# Swapping side chains on a minibinder for a Rhizobium protein

A tryptophan on a strand marks one end of this binding site. Beside it runs a helix bearing methionines and histidines, with valines and charged residues nearby. The target is a helicase-associated domain-containing protein from Rhizobium leguminosarum, possibly just one domain of it, and the binder is a helical miniprotein of 87 residues.

Target sequence: MSDVPDFSEDELAAVREFANRRYVRGADKWVPKLVHLQLWDEARGKLNARGQRIEAVVVGSHDGSQAEISAIGRWIWGKQTREQRIALEQELLDLKLGWVCEKGGVDLNARGQMLLHGLHMSTR

Starting binder: SLLESLREQALSNLEFALFLIELYAKKDPEFKEIFKRLKRIRREVERSEDLEFFREAKREAKRVVVEVYRKFQLPPESYIRSLNVFD

In silico complex, binder last:
């Protein structure tokens, strides 16, 4: 085995839905599914250790804020006008998730790429 | 300055490549050697003032990211090819 994490599709989906909503609303409706999948620490009211490992893969950052997750999510899935794209690029710079590249425009730095990787994998 | 911007970009690309190896290819003997090589490159990027070396480090780190993605079939192939847009 090539050391790819052994997470089921159900586990990935449940943690993805919970993580995407934790900083906005609606995350708590996913808790029963997380309990069923044995990913929830009922005593502490949060993901257990396995759930947290899955979250790290899905989100790509241990400290992803709502603003950071929203910006990267819109970068991946949003349909933006040119003006919205420019505004989003500035958000990424302000959040220190990106930088102005040599060719012009904004590329993600390592932290941004880690978040993008996690969110991108969530669509599998 | 251009020097510090390219240094930061090279370090960032290396950091992401090292992150993916740790996450997916930690026990793969070939990637263990690649990991050591990328750490050596990172140390040189931290000391160097050679702009072309920084560009080469960016490209090498990107090639490693693509290798990890393809070997472990992580995202669809179309996403792997799109990573070229981020450099």
């Amino acid at each position: 085995m090539s050391d790819v994490p052994d997470f089921s599709e159900d586990e990935l989906a449940a943690v993805r839905e919970f993580a995407n909503r934790r900083y906005v609303r609606g995350a708590d409706k996913w808790v029963p599914k997380l309990v069923h999948l044995q990913l929830w620490d009922e005593a502490r009211g949060k993901l257990n250790a396995r759930g947290q490992r899955i979250e790290a893969v899905v989100v790509g950052s241990h400290d992803g804020s709502q603003a950071e997750i929203s910006a990267i999510g819109r970068w991946i899935w949003g349909k933006q006008t040119r003006e919205q794209r420019i505004a989003l690029e500035q958000e990424l710079l302000d959040l220190k998730l990106g930088w102005v590249c040599e060719k012009g425009g904004v590329d993600l730095n390592a932290r941004g790429q880690m978040l993008l990787h996690g969110l991108h994998m969530s669509t599998r | 300055s251009l020097l510090e911007s390219l240094r930061e970009q090279a370090l960032s690309n290396l950091e992401f490549a090292l992150f993916l190896i740790e996450l997916y290819a930690k026990k793969d003997p070939e990637f263990k050697e690649i990991f050591k090589r990328l750490k050596r490159i990172r140390r040189e990027v931290e000391r160097s003032e050679d702009l072309e070396f920084f560009r080469e480090a960016k490209r090498e780190a990107k090639r490693v990211v693509v290798e990890v993605y393809r070997k472990f079939q992580l995202p669809p192939e179309s996403y792997i090819r799109s990573l070229n847009v981020f450099d």

All the structures and binding outcomes here come from computation, and none has been measured.

At the start, the binder's first helix lies across the target's W99, A110, M114 and H117. Its third helix forms a salt bridge with the target's E102, and the following loop and fourth helix reach H120, M121 and R124. Each step makes swaps in the binder and compares the result with the parent sequence, the best design up to that point.

1. Here we examine Q9F/E15Q, which diminishes predicted binding. Both positions lie on the first helix, where Q9 rests against the target's W99 and E15 against A110 and M114. Phenylalanine looks like a natural partner for tryptophan, but the variant has no reliable placement on the target. Added bulk at 9 or lost charge at 15 could be responsible, and the parent stays.

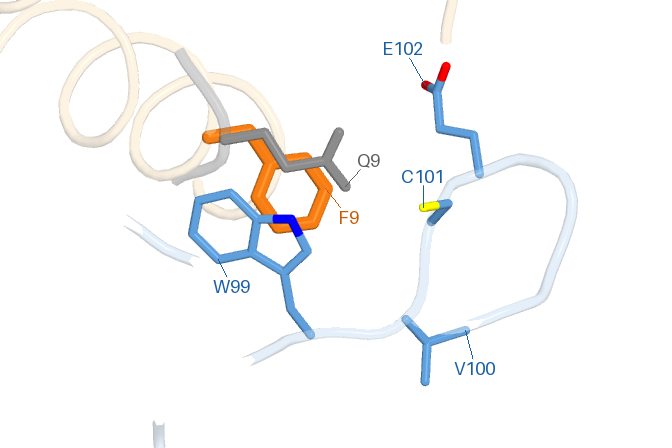
Q9F near the target's W99, V100 and E102, with the old side chain in gray, the new one in orange and target residues in blue. Each close-up shows one of several predicted models, with close polar atoms joined by dashes; some don't hold up in repeat predictions, and the text doesn't count them.

2. P75Y/T79, or in full P75Y/Y79T, is predicted to favor binding. The loop proline only grazes the target's H120 and R124, whereas Y75 hydrogen-bonds to H117 and packs against H117, H120 and M121. Tyrosine suits histidines because it offers both a flat ring and a hydroxyl. On the fourth helix, T79 keeps little of the old tyrosine's contact with H120. The binder shifts, and its F16 and Y69 lose their packing and hydrogen bond, respectively, with H117. Y75 is the likelier source of the gain, though the swaps come together. Both carry forward.

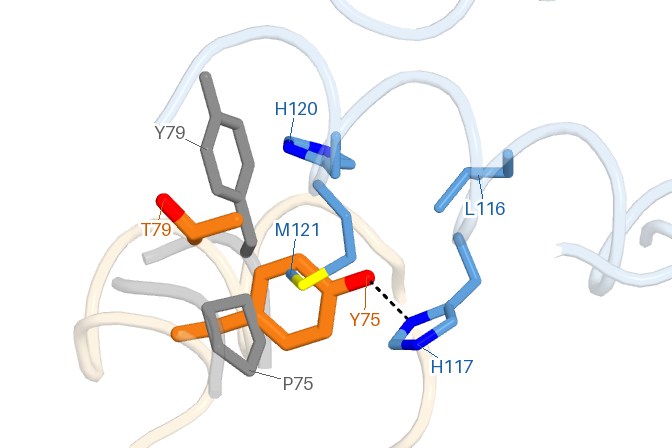
P75Y/Y79T beside the target's L116, H117, H120 and M121.

3. Once Y69D/Y75K is made, the binder is expected to grip far more loosely than the parent sequence, and no dependable pose emerges. Y69, on the third helix, now only brushes the target's H117, while Y75 is closely engaged with it. Losing the ring at 75 is the obvious suspect, although a new charge at 69 may also hurt.

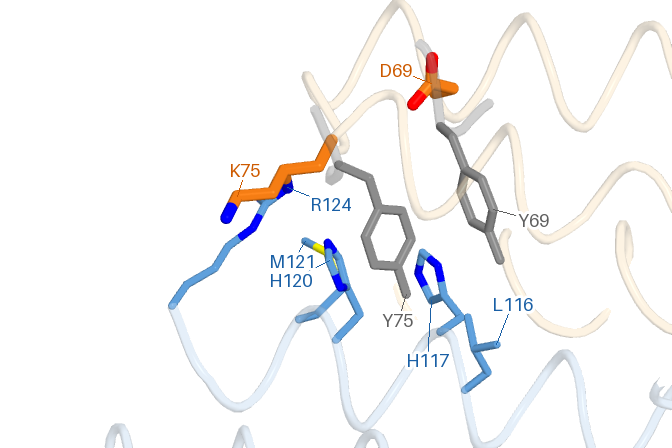
Y69D/Y75K near the target's H117, H120, M121 and R124.

4. The R55H/Y75D variant loses a great deal of predicted affinity and finds no convincing position. Histidine is shorter than arginine and mostly neutral, a poor substitute in the third helix's salt bridge to the target's E102. Aspartate at 75 cannot cover the histidines and M121 as a ring does. Either loss might be enough.

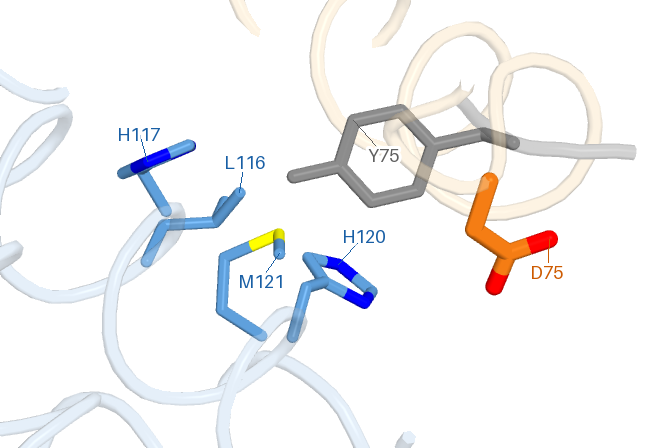
Y75D beside the target's L116, H117, H120 and M121.

5. Next comes E15M/Y24R, and modelled binding drops sharply, leaving the pose uncertain. On the first helix, E15 packs against the target's A110 and M114, and Y24 both packs against H117 and hydrogen-bonds to it. Methionine seems reasonable for the first job, but a flexible, charged arginine may struggle with the second. The pair does not tell us which matters more.

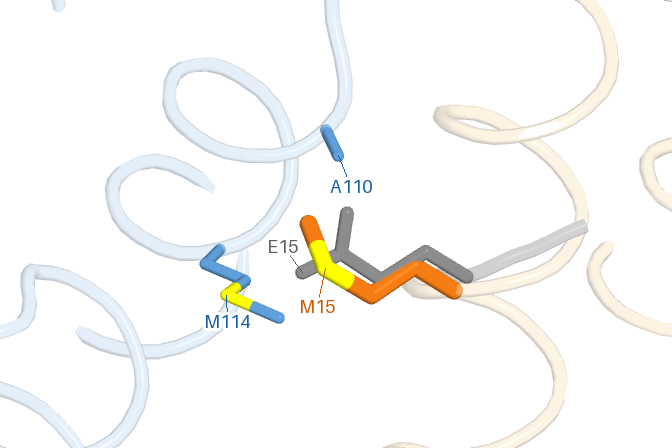
E15M next to the target's A110 and M114.

6. E22D/K26A has a neutral influence on predicted binding. E22 is on the first helix and K26 in the loop after it. Neither position touches the target consistently before or after the swaps, which probably explains the tolerance. The parent sequence is kept.

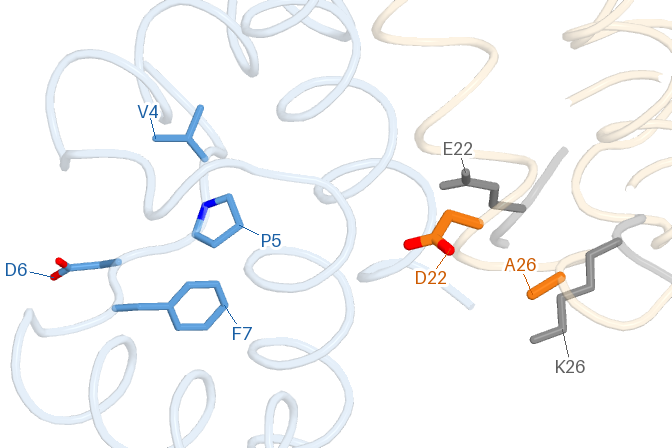
E22D/K26A, with the target's V4, P5, D6 and F7.

7. With L6Q/F19I in the first helix, the computed grip is looser than the parent's. Q6 lies against the target's E102 just as leucine did. F19 spans G60 and M114, but the shorter, branched isoleucine reaches only M114. As the binder shifts, its Q9 gains a hydrogen bond to W99 and its E15 slips off M114. Thinner packing around that methionine is a plausible cause, and the swaps are dropped.

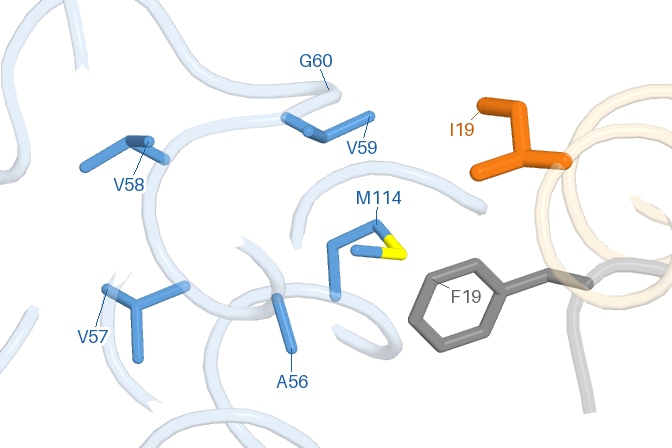
F19I among the target's V58, V59, G60 and M114.

8. The F19L variant is predicted to lose much of its affinity, with no trustworthy pose. This single swap isolates the residue that bridges the target's G60 and M114. Leucine is hydrophobic too, so greasiness alone seems insufficient. Together with the isoleucine result, this suggests that the spot needs the reach and flat face of a ring.

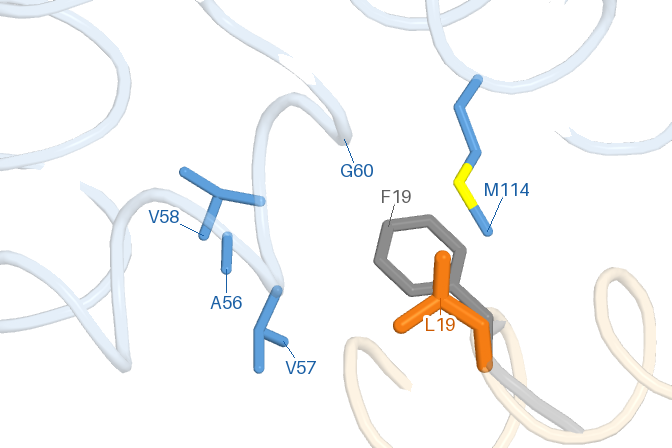
F19L near the target's V58, G60 and M114.

9. Here the swaps are L74I/Y75W, both in the loop, and they weaken predicted binding. L74 only skims the target's H117, M121 and R124, while I74 makes a backbone hydrogen bond to R124. W75 packs against L116 and H120 but gives up the tyrosine's contacts with H117 and M121. The binder moves, taking its E15 away from A110 and M114. A larger ring apparently does not make up for tyrosine's fit and hydroxyl, though I74 may share the blame.

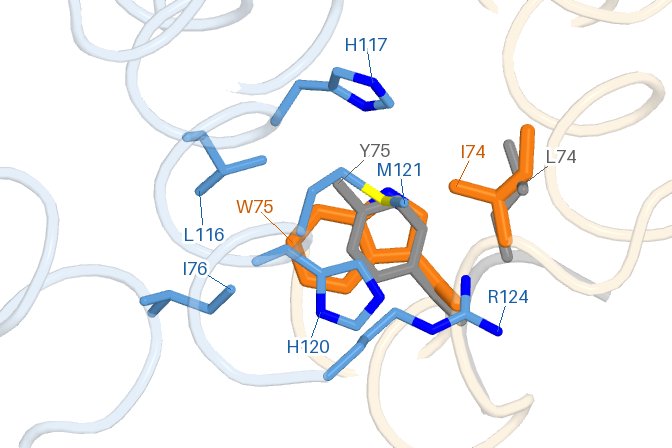
L74I/Y75W beside the target's L116, H117, H120, M121 and R124.

10. L74A/L83D strongly disfavors binding in the model, and the binder has no settled placement. Alanine trims a loop residue that touches the target only lightly. Aspartate replaces a leucine near the binder's end that packs against the target's L116. A charge beside that hydrophobic side chain is probably costly, and either leucine may also support the binder's own fold.

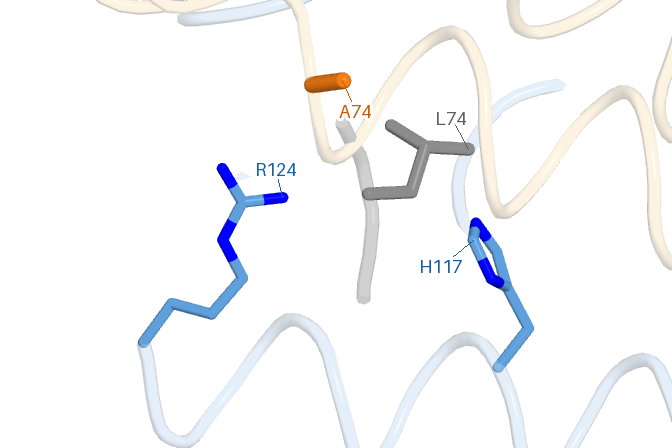
L74A near the target's H117 and R124.

11. Once S12M is made, the predicted grip is far looser, and the pose cannot be trusted. The small serine on the first helix fits against the target's W99 and hydrogen-bonds to the backbone of A110. Methionine cannot make that bond, and probably needs more room than the gap provides.

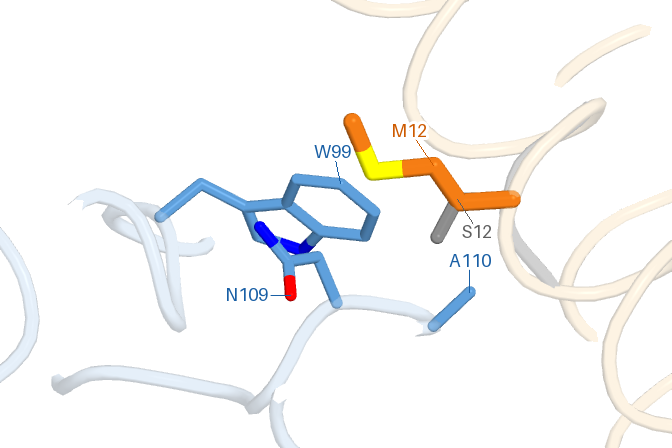
S12M among the target's W99, N109 and A110.

12. The L6N/S12G variant gains predicted affinity and becomes the parent sequence. Oddly, both positions lose contact: N6 only grazes the target's E102, and G12 just brushes W99 and A110. The binder resettles, however, so that its Q9 hydrogen-bonds to the backbone of V100 and its L23 packs against A56. Glycine may let the helix seat more snugly, which would fit methionine's result if crowding matters more than the serine's hydrogen bond. N6 could also contribute.

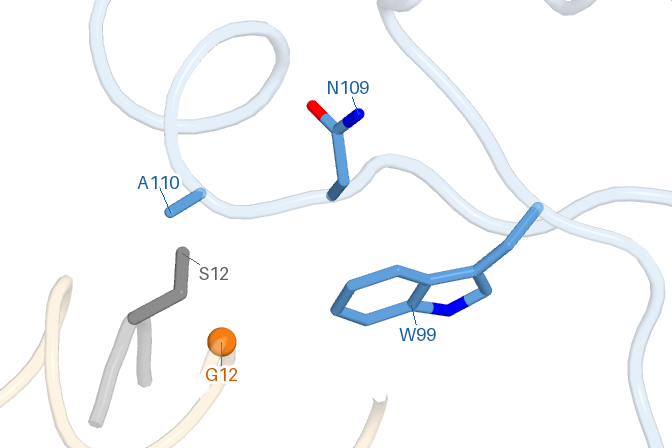
S12G among the target's W99, N109 and A110.

13. Here we try K62A, and computed binding is greatly diminished. The lysine, on the third helix, forms a salt bridge with the target's D107, while alanine makes no lasting contact. Elsewhere, the binder's Y75 picks up packing against M121 and its L23 leaves A56. Since this swap comes alone, the charge pair is the likely reason to keep lysine.

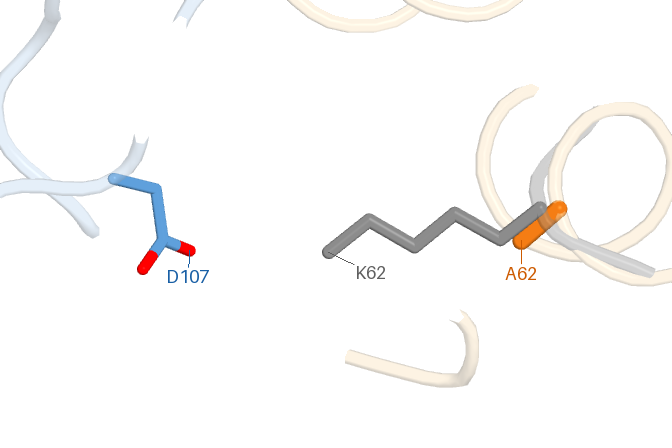
K62A opposite the target's D107.

14. Q73M, in the loop, is predicted to disfavor binding. Glutamine lightly touches the target's R124, and methionine holds no steady contact. The binder shifts and its L23 loses A56. A polar residue may suit this edge better, but such small contact changes do not really explain the drop.

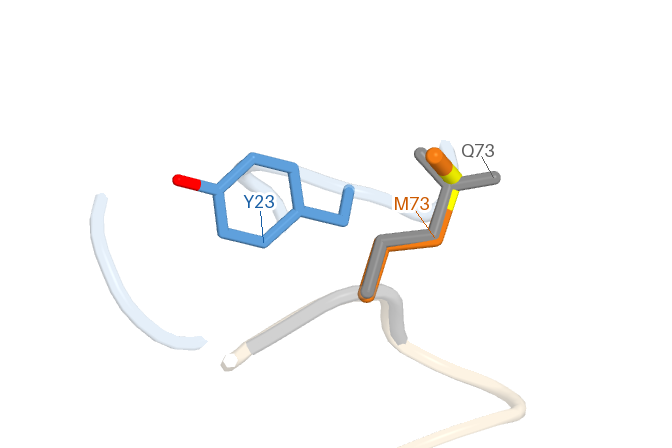
Q73M, with the target's Y23.

15. Once T79Y restores the original tyrosine on the fourth helix, the binder is expected to grip more tightly, and the swap is kept. T79 grazes the target's H120, and Y79 instead grazes L116. The pose shifts and the binder's L23 again loses A56, so that contact is evidently dispensable. The contacts do not account for the gain, but it strengthens the inference that Y75 drove step 2.

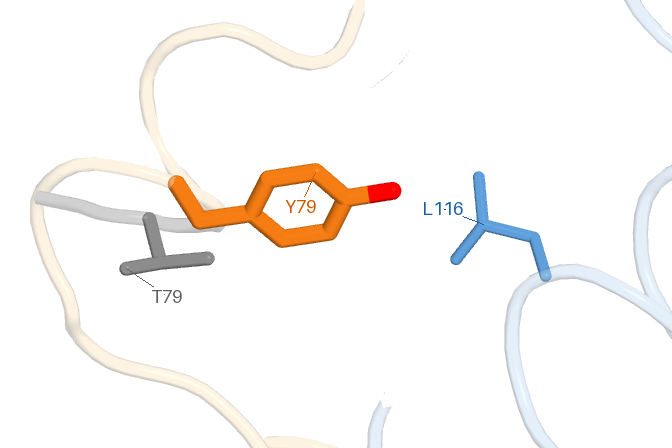
T79Y near the target's L116.

16. The N13V/L23V variant suffers a large loss of predicted affinity and has no reliable pose. N13 lightly touches the target's W99 and Q113, while L23 packs against V58 and V59. Valine may be too short to reach that hydrophobic patch. It is also a poor helix former, and both swaps fall in the first helix.

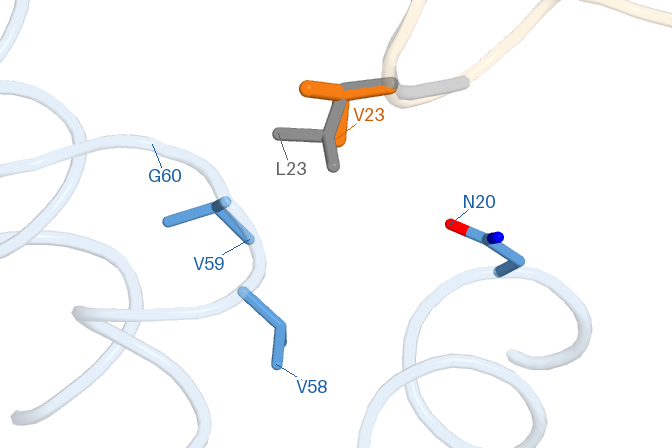
L23V beside the target's N20, V58, V59 and G60.

The best design overall comes from step 15. It carries L6N/S12G/P75Y relative to the start, is predicted to bind far better, and has a confidently modelled interface.

Final binder: SLLESNREQALGNLEFALFLIELYAKKDPEFKEIFKRLKRIRREVERSEDLEFFREAKREAKRVVVEVYRKFQLYPESYIRSLNVFD

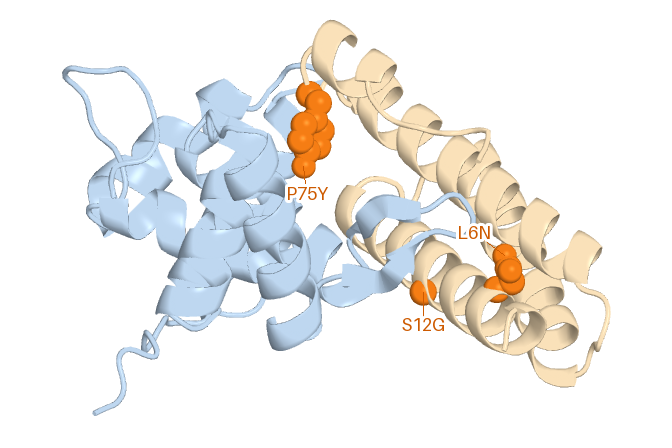
The final complex, with the target in pale blue, the binder in pale orange and side chains that differ from the start as orange spheres.

So what does this target want? The predictions favor aromatic and hydrophobic side chains around its H117, supplied by the binder's F16, L20, Y24 and Y75. Both tyrosines also hydrogen-bond to that histidine, and Y75 extends over L116 and H120. Further along, they favor phenylalanine at binder position 19, against the target's V59 and M114, and a full-length leucine at 23, against V58 and V59.

Near the target's W99, the predictions favor a tiny residue at binder position 12, with Q9 bonding to the V100 backbone and E15 resting on A110 and M114. Positive charges meet the target's acids, K62 with D107 and R55 with E102, with the clearer evidence for K62. The loop backbone at 73 and 74 holds R124, and the models prefer glutamine to methionine at 73 and tyrosine to threonine at 79.

The clearest things to avoid are bulk at 12, an aliphatic replacement at 19 and loss of the charge at 62. Charged residues at 24, 75 or 83 and tryptophan at 75 also look unfavorable, although each appears only alongside another swap.